# Fitting a nanobody to a stress responsive barrel protein

A proline on a target helix, touched by three side chains of the starting nanobody, marks this binding site. The target is a stress responsive alpha-beta barrel domain protein from Bacillota. Every structure and binding effect here is computed, not measured.

Target sequence: MIQHIVMFKFKESANGKTKAENLREAKEKMMALKDQIPEIQEMEVHFAAEGAAPTNYDYILVSKFNNMEELAIYQKHPAHVAFGKFVTELREPDGRACMDYVL

Starting nanobody: QVQLVESGGGVVQPGRSLRLSCAASGFTLNSPEIGWYRQAPGKQRELVASIVVLFNYNYYADSVKGRFTISRDNSKNTMYLQMNSLKPEDTAVYYCAKPPRRRLPGDESVWGQGTQVTVSS

Structure prediction before any mutation:
Amino acid sequence: MIQHIVMFKFKESANGKTKAENLREAKEKMMALKDQIPEIQEMEVHFAAEGAAPTNYDYILVSKFNNMEELAIYQKHPAHVAFGKFVTELREPDGRACMDYVL
Amino acid sequence: QVQLVESGGGVVQPGRSLRLSCAASGFTLNSPEIGWYRQAPGKQRELVASIVVLFNYNYYADSVKGRFTISRDNSKNTMYLQMNSLKPEDTAVYYCAKPPRRRLPGDESVWGQGTQVTVSS
């Protein structure tokens, strides 16, 4: 199994919406990919705790895949590509971190 | 019964255009992952273009960006692929398809029979 972890730092506002509104929309749209992309075995999205350091990331994706090949299929999937373009408008330019590790 | 039927293939010279159609019956073209695929001789089937409804986004493979345009006419339950500036590398059988959704029991993939596109001088 492969654990795929992604964190985002969001802009204070984007697309005429607040950070809180954009975080909620990004979570809803990310969770919708679970129905469209069969390679996703598990997926959770969480927001930063209230009172967390302001320099911390705002949004964390915790997901699982059977192997690196299926992770690559997910990453190239048109719905994931569309999400990537959507979230890029919402996050800071250098506001993405990712780690993949073996379970 | 769900069915997809492709049409519009043919033999054309490089630089010319073709428009493919995919007529759907037995369901509406509101599935988020219906798209165009192609298979060249000796190669695996590849995704060419897709309409991602959730994001109102048209996806294109890098090899066709700027030359191909996917569209949909819901009143005719038909999807189109406009292929401009065709190259010999675009020679393939083109399919429209609806892949299965993970969480819908009995939701099977649907593939058309394909339409041949041949680009040669």
């Amino acid at each position: 199994m492969i654990q795929h972890i992604v964190m985002f730092k969001f802009k204070e506002s984007a697309n005429g919406k607040t950070k809180a509104e954009n975080l909620r929309e990004a979570k809803e749209k990310m969770m919708a990919l679970k129905d469209q992309i069969p390679e996703i075995q598990e997926m959770e999205v969480h927001f930063a705790a209230e009172g967390a350091a302001p320099t911390n990331y705002d949004y964390i994706l915790v997901s699982k895949f059977n192997n690196m090949e299926e992770l690559a299929i997910y990453q190239k999937h048109p719905a994931h590509v569309a999400f990537g373009k959507f979230v890029t408008e919402l996050r800071e330019p250098d506001g993405r971190a990712c780690m993949d590790y073996v379970l | 019964q769900v069915q997809l039927v492709e049409s519009g293939g043919g033999v054309v010279q490089p630089g010319r255009s073709l428009r493919l159609s995919c007529a759907a019956s037995g369901f509406t073209l509101n599935s988020p992952e219906i798209g165009w695929y192609r298979q060249a001789p000796g190669k695996q089937r590849e995704l060419v273009a897709s309409i991602v409804v959730l994001f109102n986004y048209n996806y294109y493979a890098d090899s066709v960006k700027g030359r191909f345009t996917i569209s949909r006419d819901n009143s005719k339950n038909t999807m189109y692929l406009q292929m401009n500036s065709l190259k010999p590398e675009d020679t393939a059988v083109y399919y429209c398809a609806k892949p299965p959704r993970r969480r819908l029991p009995g939701d099977e993939s649907v593939w058309g029979q394909g339409t041949q596109v041949t680009v040669s001088s």

Numbering runs sequentially along each chain, without an antibody scheme. That proline, target P78, meets the binder's framework L47 and its CDR2 residues V52 and Y59. Each variant mutates the reference, meaning the best binder so far.

## Variant 1

Mutating Y to F at position 57 and Y to L at position 59 greatly worsens predicted affinity. In the reference, these CDR2 tyrosines cover target P78, V81, A82 and K85. The variant has no reliable pose, and neither mutation can be blamed alone.

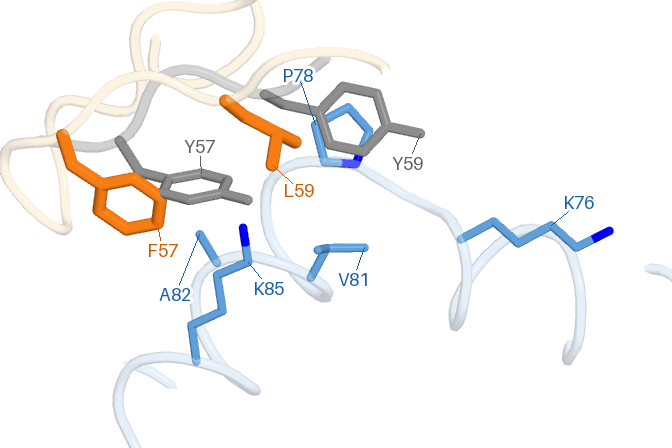
Y to F at 57 and Y to L at 59 (old gray, new orange), with target P78, V81 and K85 in blue. The close-ups each come from a single predicted structure, whose polar contacts are dashed; the text counts only contacts that most of the models share.

## Variant 2

Relative to the reference, Y to F at position 59 with R to Y at position 103 leaves modelled complex formation about unchanged. F59 still lies against target P78 and V81, suggesting the hydroxyl is dispensable. In CDR3, Y103 only grazes target D35, where arginine had no steady partner. Neither is kept.

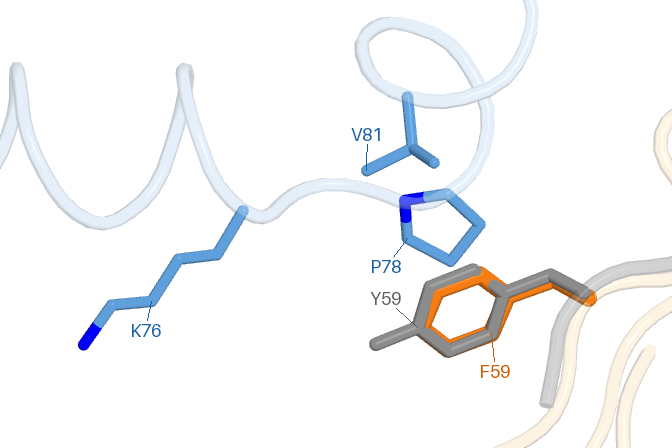
Y to F at 59, beside target P78 and V81.

## Variant 3

With P to F at position 32 and E to M at position 33, predicted recognition of the target improves. In CDR1, P32 touched only target Q36, whereas F32 also reaches L33 and A79. M33 gives up glutamate's hydrogen bond to target H77 but rests against H77 and P78. Added nonpolar contact plausibly outweighs the lost bond, and both mutations enter the reference.

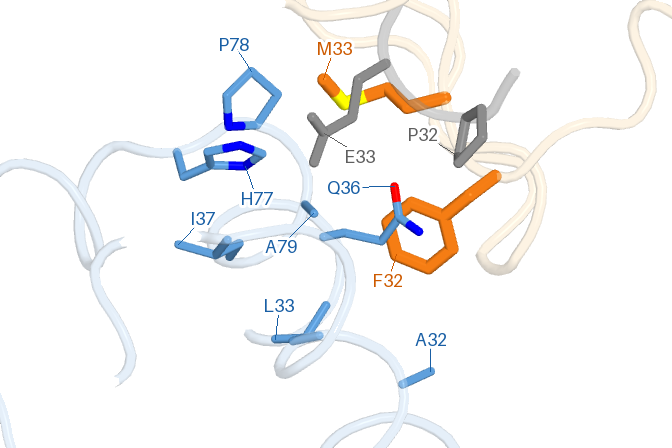
P to F at 32 and E to M at 33, with target L33, Q36, H77 and P78.

## Variant 4

Under F to L at position 32 and Y to L at position 59, computed binding is far worse. No dependable pose emerges. Leucine is hydrophobic, but may not replace the broad rings that met target L33, Q36 and A79 from CDR1, and P78 and V81 from CDR2.

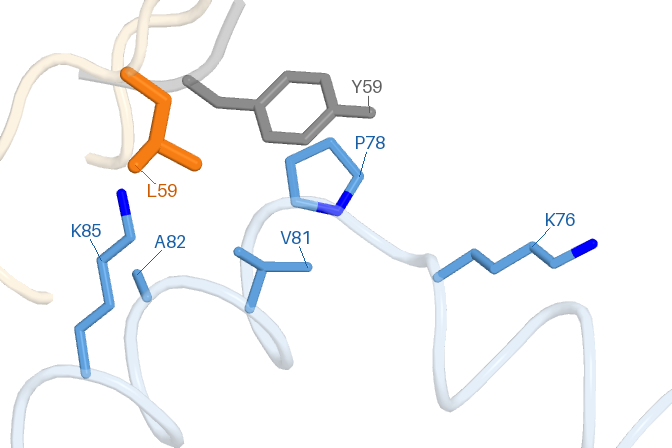
Y to L at 59, near target P78 and V81.

## Variant 5

Mutating R to Y at position 101 and R to N at position 103 lowers expected affinity. Position 101 trades a hydrogen bond to the target's D35 backbone for contact with Q36. Position 103 trades a salt bridge with target E70 for a hydrogen bond to D35. The new contacts, including some from binder S50 and R102, apparently fail to compensate.

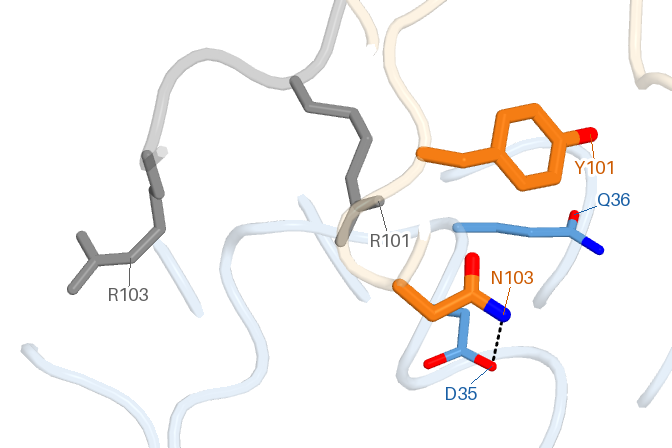
R to Y at 101 and R to N at 103 near target D35 and Q36, with the old binder overlaid on the new pose.

## Variant 6

Compared with the reference, F to Y at position 55 with R to Y at position 101 is predicted to strongly disfavor complex formation. Binder F55 sat among target K29, L33, A82, F83 and F86, a largely nonpolar pocket where a hydroxyl may be costly. R101's hydrogen-bonding side chain goes too, and no trustworthy pose clarifies the cause.

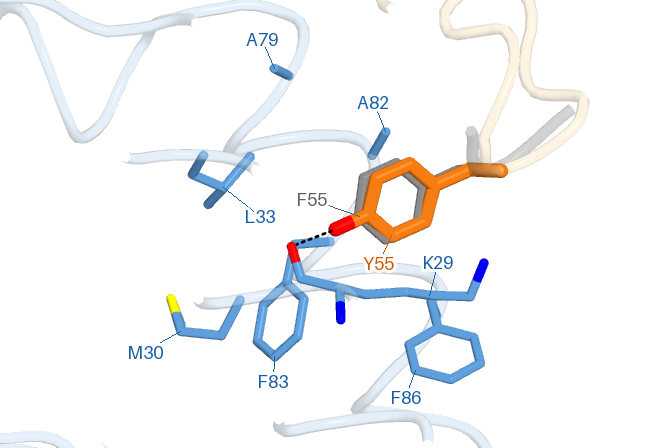
F to Y at 55, among target L33, F83 and F86.

## Variant 7

With F to W at position 32 and F to I at position 55, modelled recognition is much poorer. The binder cannot be placed reliably. Tryptophan might crowd target L33 and Q36, or branched isoleucine might underfill the pocket beside F83 and F86.

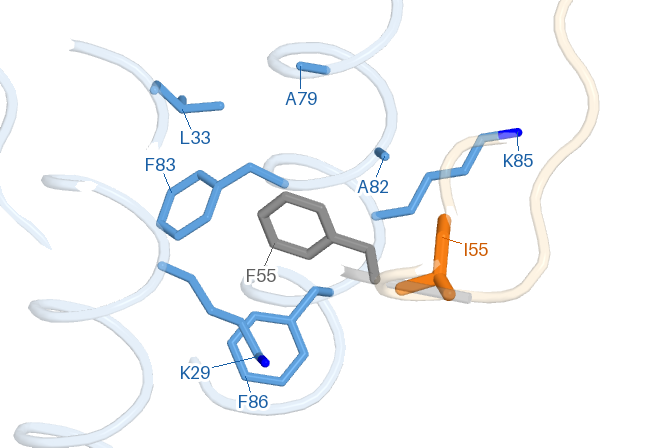
F to I at 55, facing target A82, F83 and F86.

## Variant 8

Under Y to L at position 57 and Y to Q at position 59, predicted binding is far worse. Both rings covering the target helix from P78 to K85 disappear. They may provide a necessary flat surface, though no convincing pose confirms this.

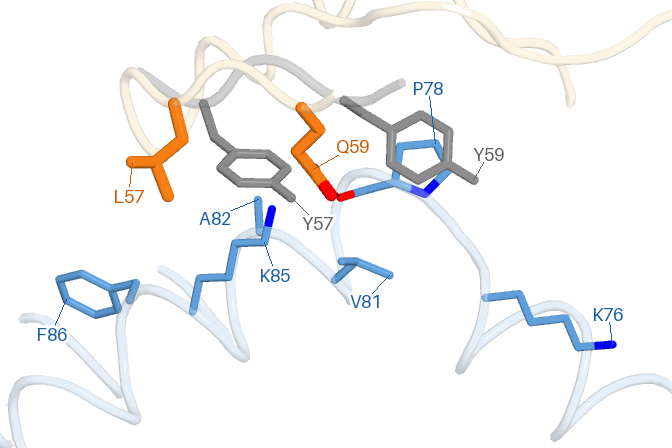
Y to L at 57 and Y to Q at 59, along target P78, V81 and K85.

## Variant 9

Mutating N to D at position 30 and E to Y at position 108 roughly maintains computed affinity. Neither position steadily touches the target before or after, which probably explains the indifference. The reference stays.

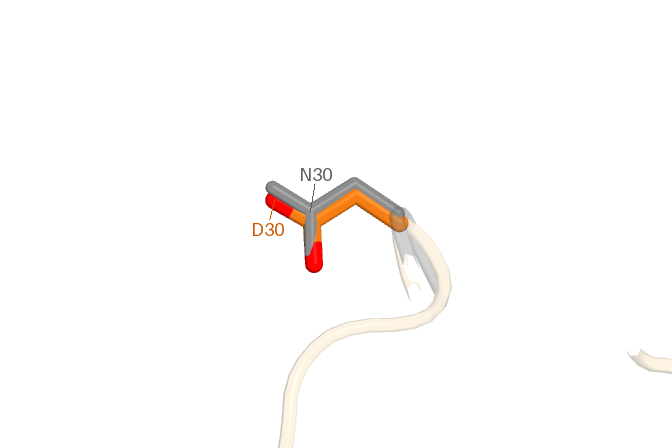
N to D at 30, with no target residue close enough to draw.

## Variant 10

Relative to the reference, Y to F at position 57 with Y to W at position 59 is predicted to favor complex formation. F57 retains target V81, A82 and K85, while W59 retains P78 and V81. The larger indole may cover the proline better, and binder R102 gains a hydrogen bond to the target's I40 backbone. Both mutations carry forward, their contributions unseparated.

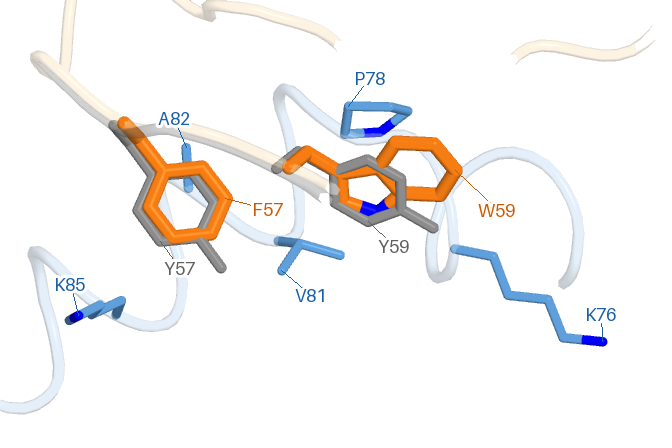
Y to F at 57 and Y to W at 59, against target P78, V81 and A82.

## Variant 11

With F to V at position 55 and R to K at position 102, expected recognition is much poorer. No credible pose remains. Valine may be too small for F55's pocket, while lysine may not reproduce arginine's hydrogen bonds to the target backbone at P38 and I40.

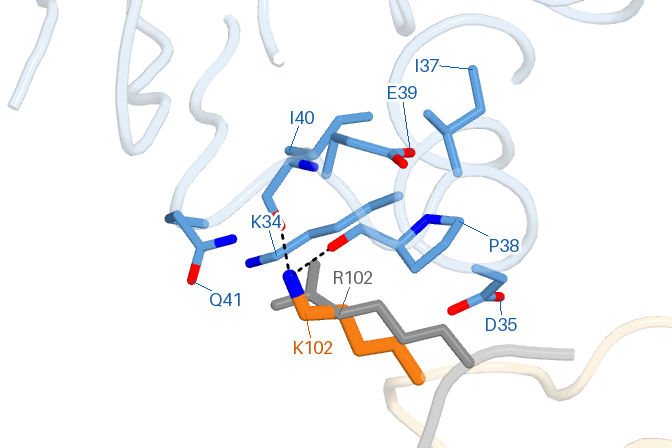
R to K at 102, near target D35, P38 and I40.

## Variant 12

Under F to G at position 57 and R to S at position 103, modelled binding is far worse. Glycine loses the ring's contacts with target V81, A82 and K85 and may loosen CDR2. S103, replacing an arginine that brushed target Q41, hydrogen-bonds to D35, apparently too little in return.

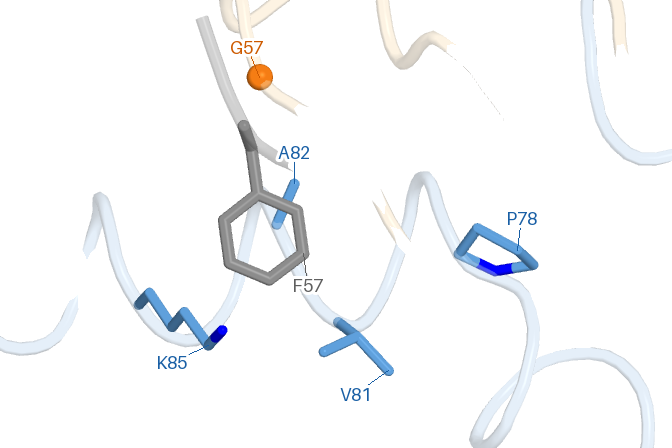
F to G at 57, opposite target V81, A82 and K85.

## Variant 13

Mutating M to L at position 33 and F to Y at position 55 sharply reduces predicted affinity. Binder L33 only skims target H77, where methionine rested. Y55 stays in the pocket and adds a hydrogen bond to the target's K29 backbone. Looser CDR1 packing or the cost of burying a hydroxyl could outweigh that bond.

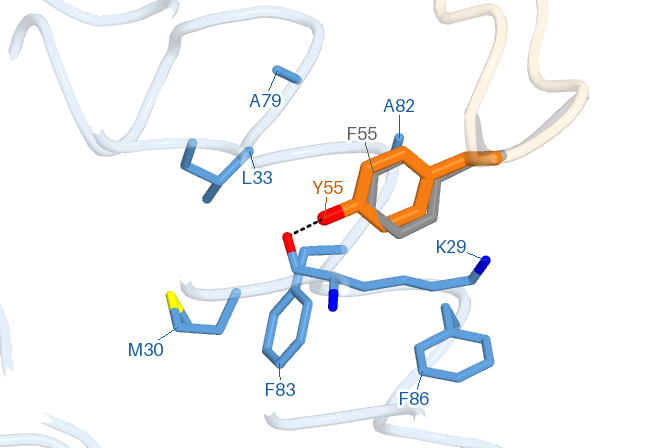
F to Y at 55, with target K29, F83 and F86.

## Variant 14

Against the reference, F to N at position 32 with W to Y at position 59 strongly disfavors computed complex formation. N32 hydrogen-bonds to target Q36 but abandons A32, L33 and A79. Y59 keeps target P78 but loses V81. Shrinking nonpolar coverage is the likely cost.

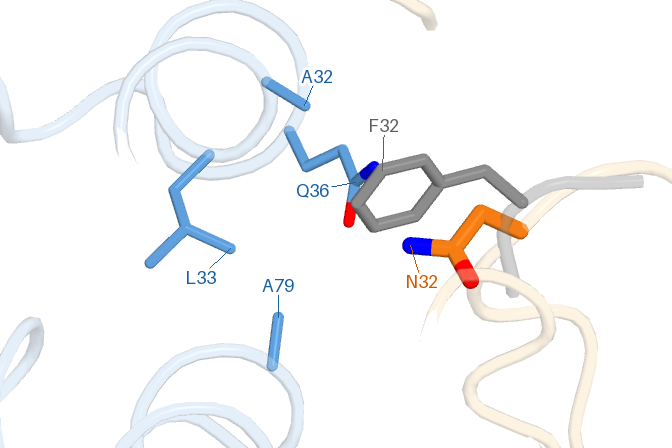
F to N at 32, beside target A32, L33, Q36 and A79.

## Variant 15

With R to K at both positions 102 and 103, predicted recognition roughly equals the reference's. K102 keeps most contacts with target D35, P38 and I40, and position 103 loses only a glancing touch on Q41. This points toward valine 55 as the trouble in variant 11. The reference is unchanged.

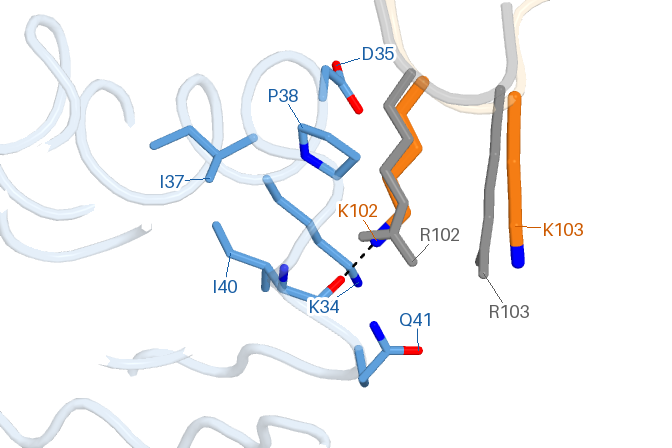
R to K at 102 and 103, near target D35, P38 and I40.

## Variant 16

Under V to L at position 52 and F to A at position 57, expected binding is far worse. Binder V52 nestled against target P78, A79 and A82, where leucine may not fit, and alanine removes the ring over V81 and K85. Without a reliable pose, both explanations are tentative.

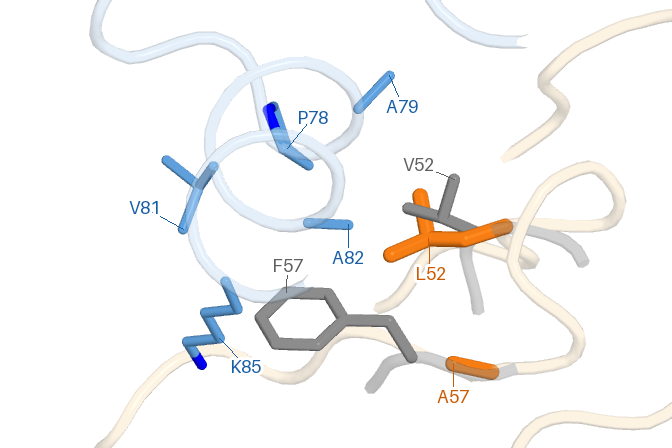
V to L at 52 and F to A at 57, by target P78, A82 and K85.

## Variant 17

Mutating I to L at position 34 and W to Y at position 59 worsens modelled affinity. Position 34 makes no steady target contact either way, while Y59 again loses target V81. That suggests tryptophan's reach matters, although an internal effect of binder L34 remains possible.

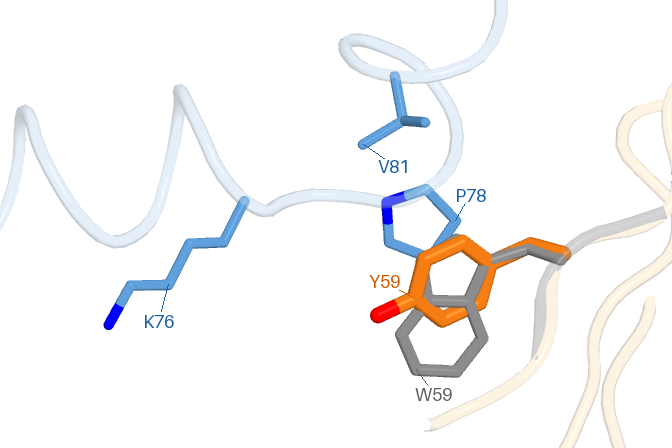
W to Y at 59, beside target P78 and V81.

## Variant 18

Relative to the reference, R to W at position 102 with L to I at position 104 is predicted to favor complex formation. W102 loses arginine's side-chain hydrogen bonds but keeps its backbone bond to target D35 and contact with P38. I104 now meets target D35, where leucine had no steady contact, and binder R103 takes over bonding to the target's I40 backbone. The gain may be shared across the loop, and both mutations are kept.

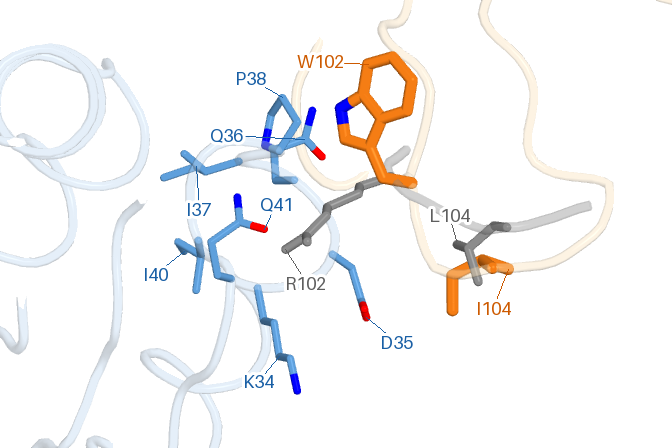
R to W at 102 and L to I at 104, with target D35, P38 and I40.

## What this target wants

Variant 18 is the best design overall, predicted to bind far better than the start, with moderate confidence in its interface.

Final nanobody: QVQLVESGGGVVQPGRSLRLSCAASGFTLNSFMIGWYRQAPGKQRELVASIVVLFNFNWYADSVKGRFTISRDNSKNTMYLQMNSLKPEDTAVYYCAKPPRWRIPGDESVWGQGTQVTVSS

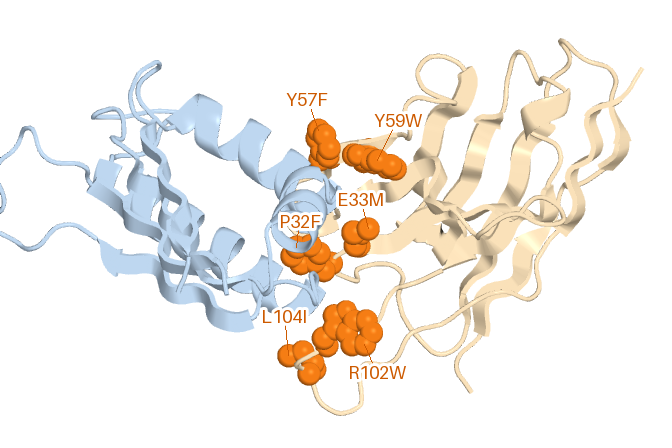
The final complex, target pale blue and binder pale orange, with side chains changed from the start as orange spheres.

The predictions favor an aromatic binder surface over the target's helices. In CDR2, that means F55 beside target F83 and F86, F57 across V81, A82 and K85, and W59 over P78 and V81, with the binder's compact V52 alongside. In CDR1, they favor F32 reaching target L33 and A79, paired with flexible, nonpolar M33 against H77.

CDR3 appears more adaptable. Position 102 accepts arginine, lysine or tryptophan while its backbone bonds to target D35. In the final model, binder R101 forms a salt bridge with that aspartate, and R103 bonds to the target backbone.

The predictions argue against small, aliphatic or polar replacements for the rings at binder positions 32, 55, 57 and 59, and against tyrosine at 55, although each was tested alongside another mutation. New hydrogen bonds do not appear to repay lost nonpolar packing at this site.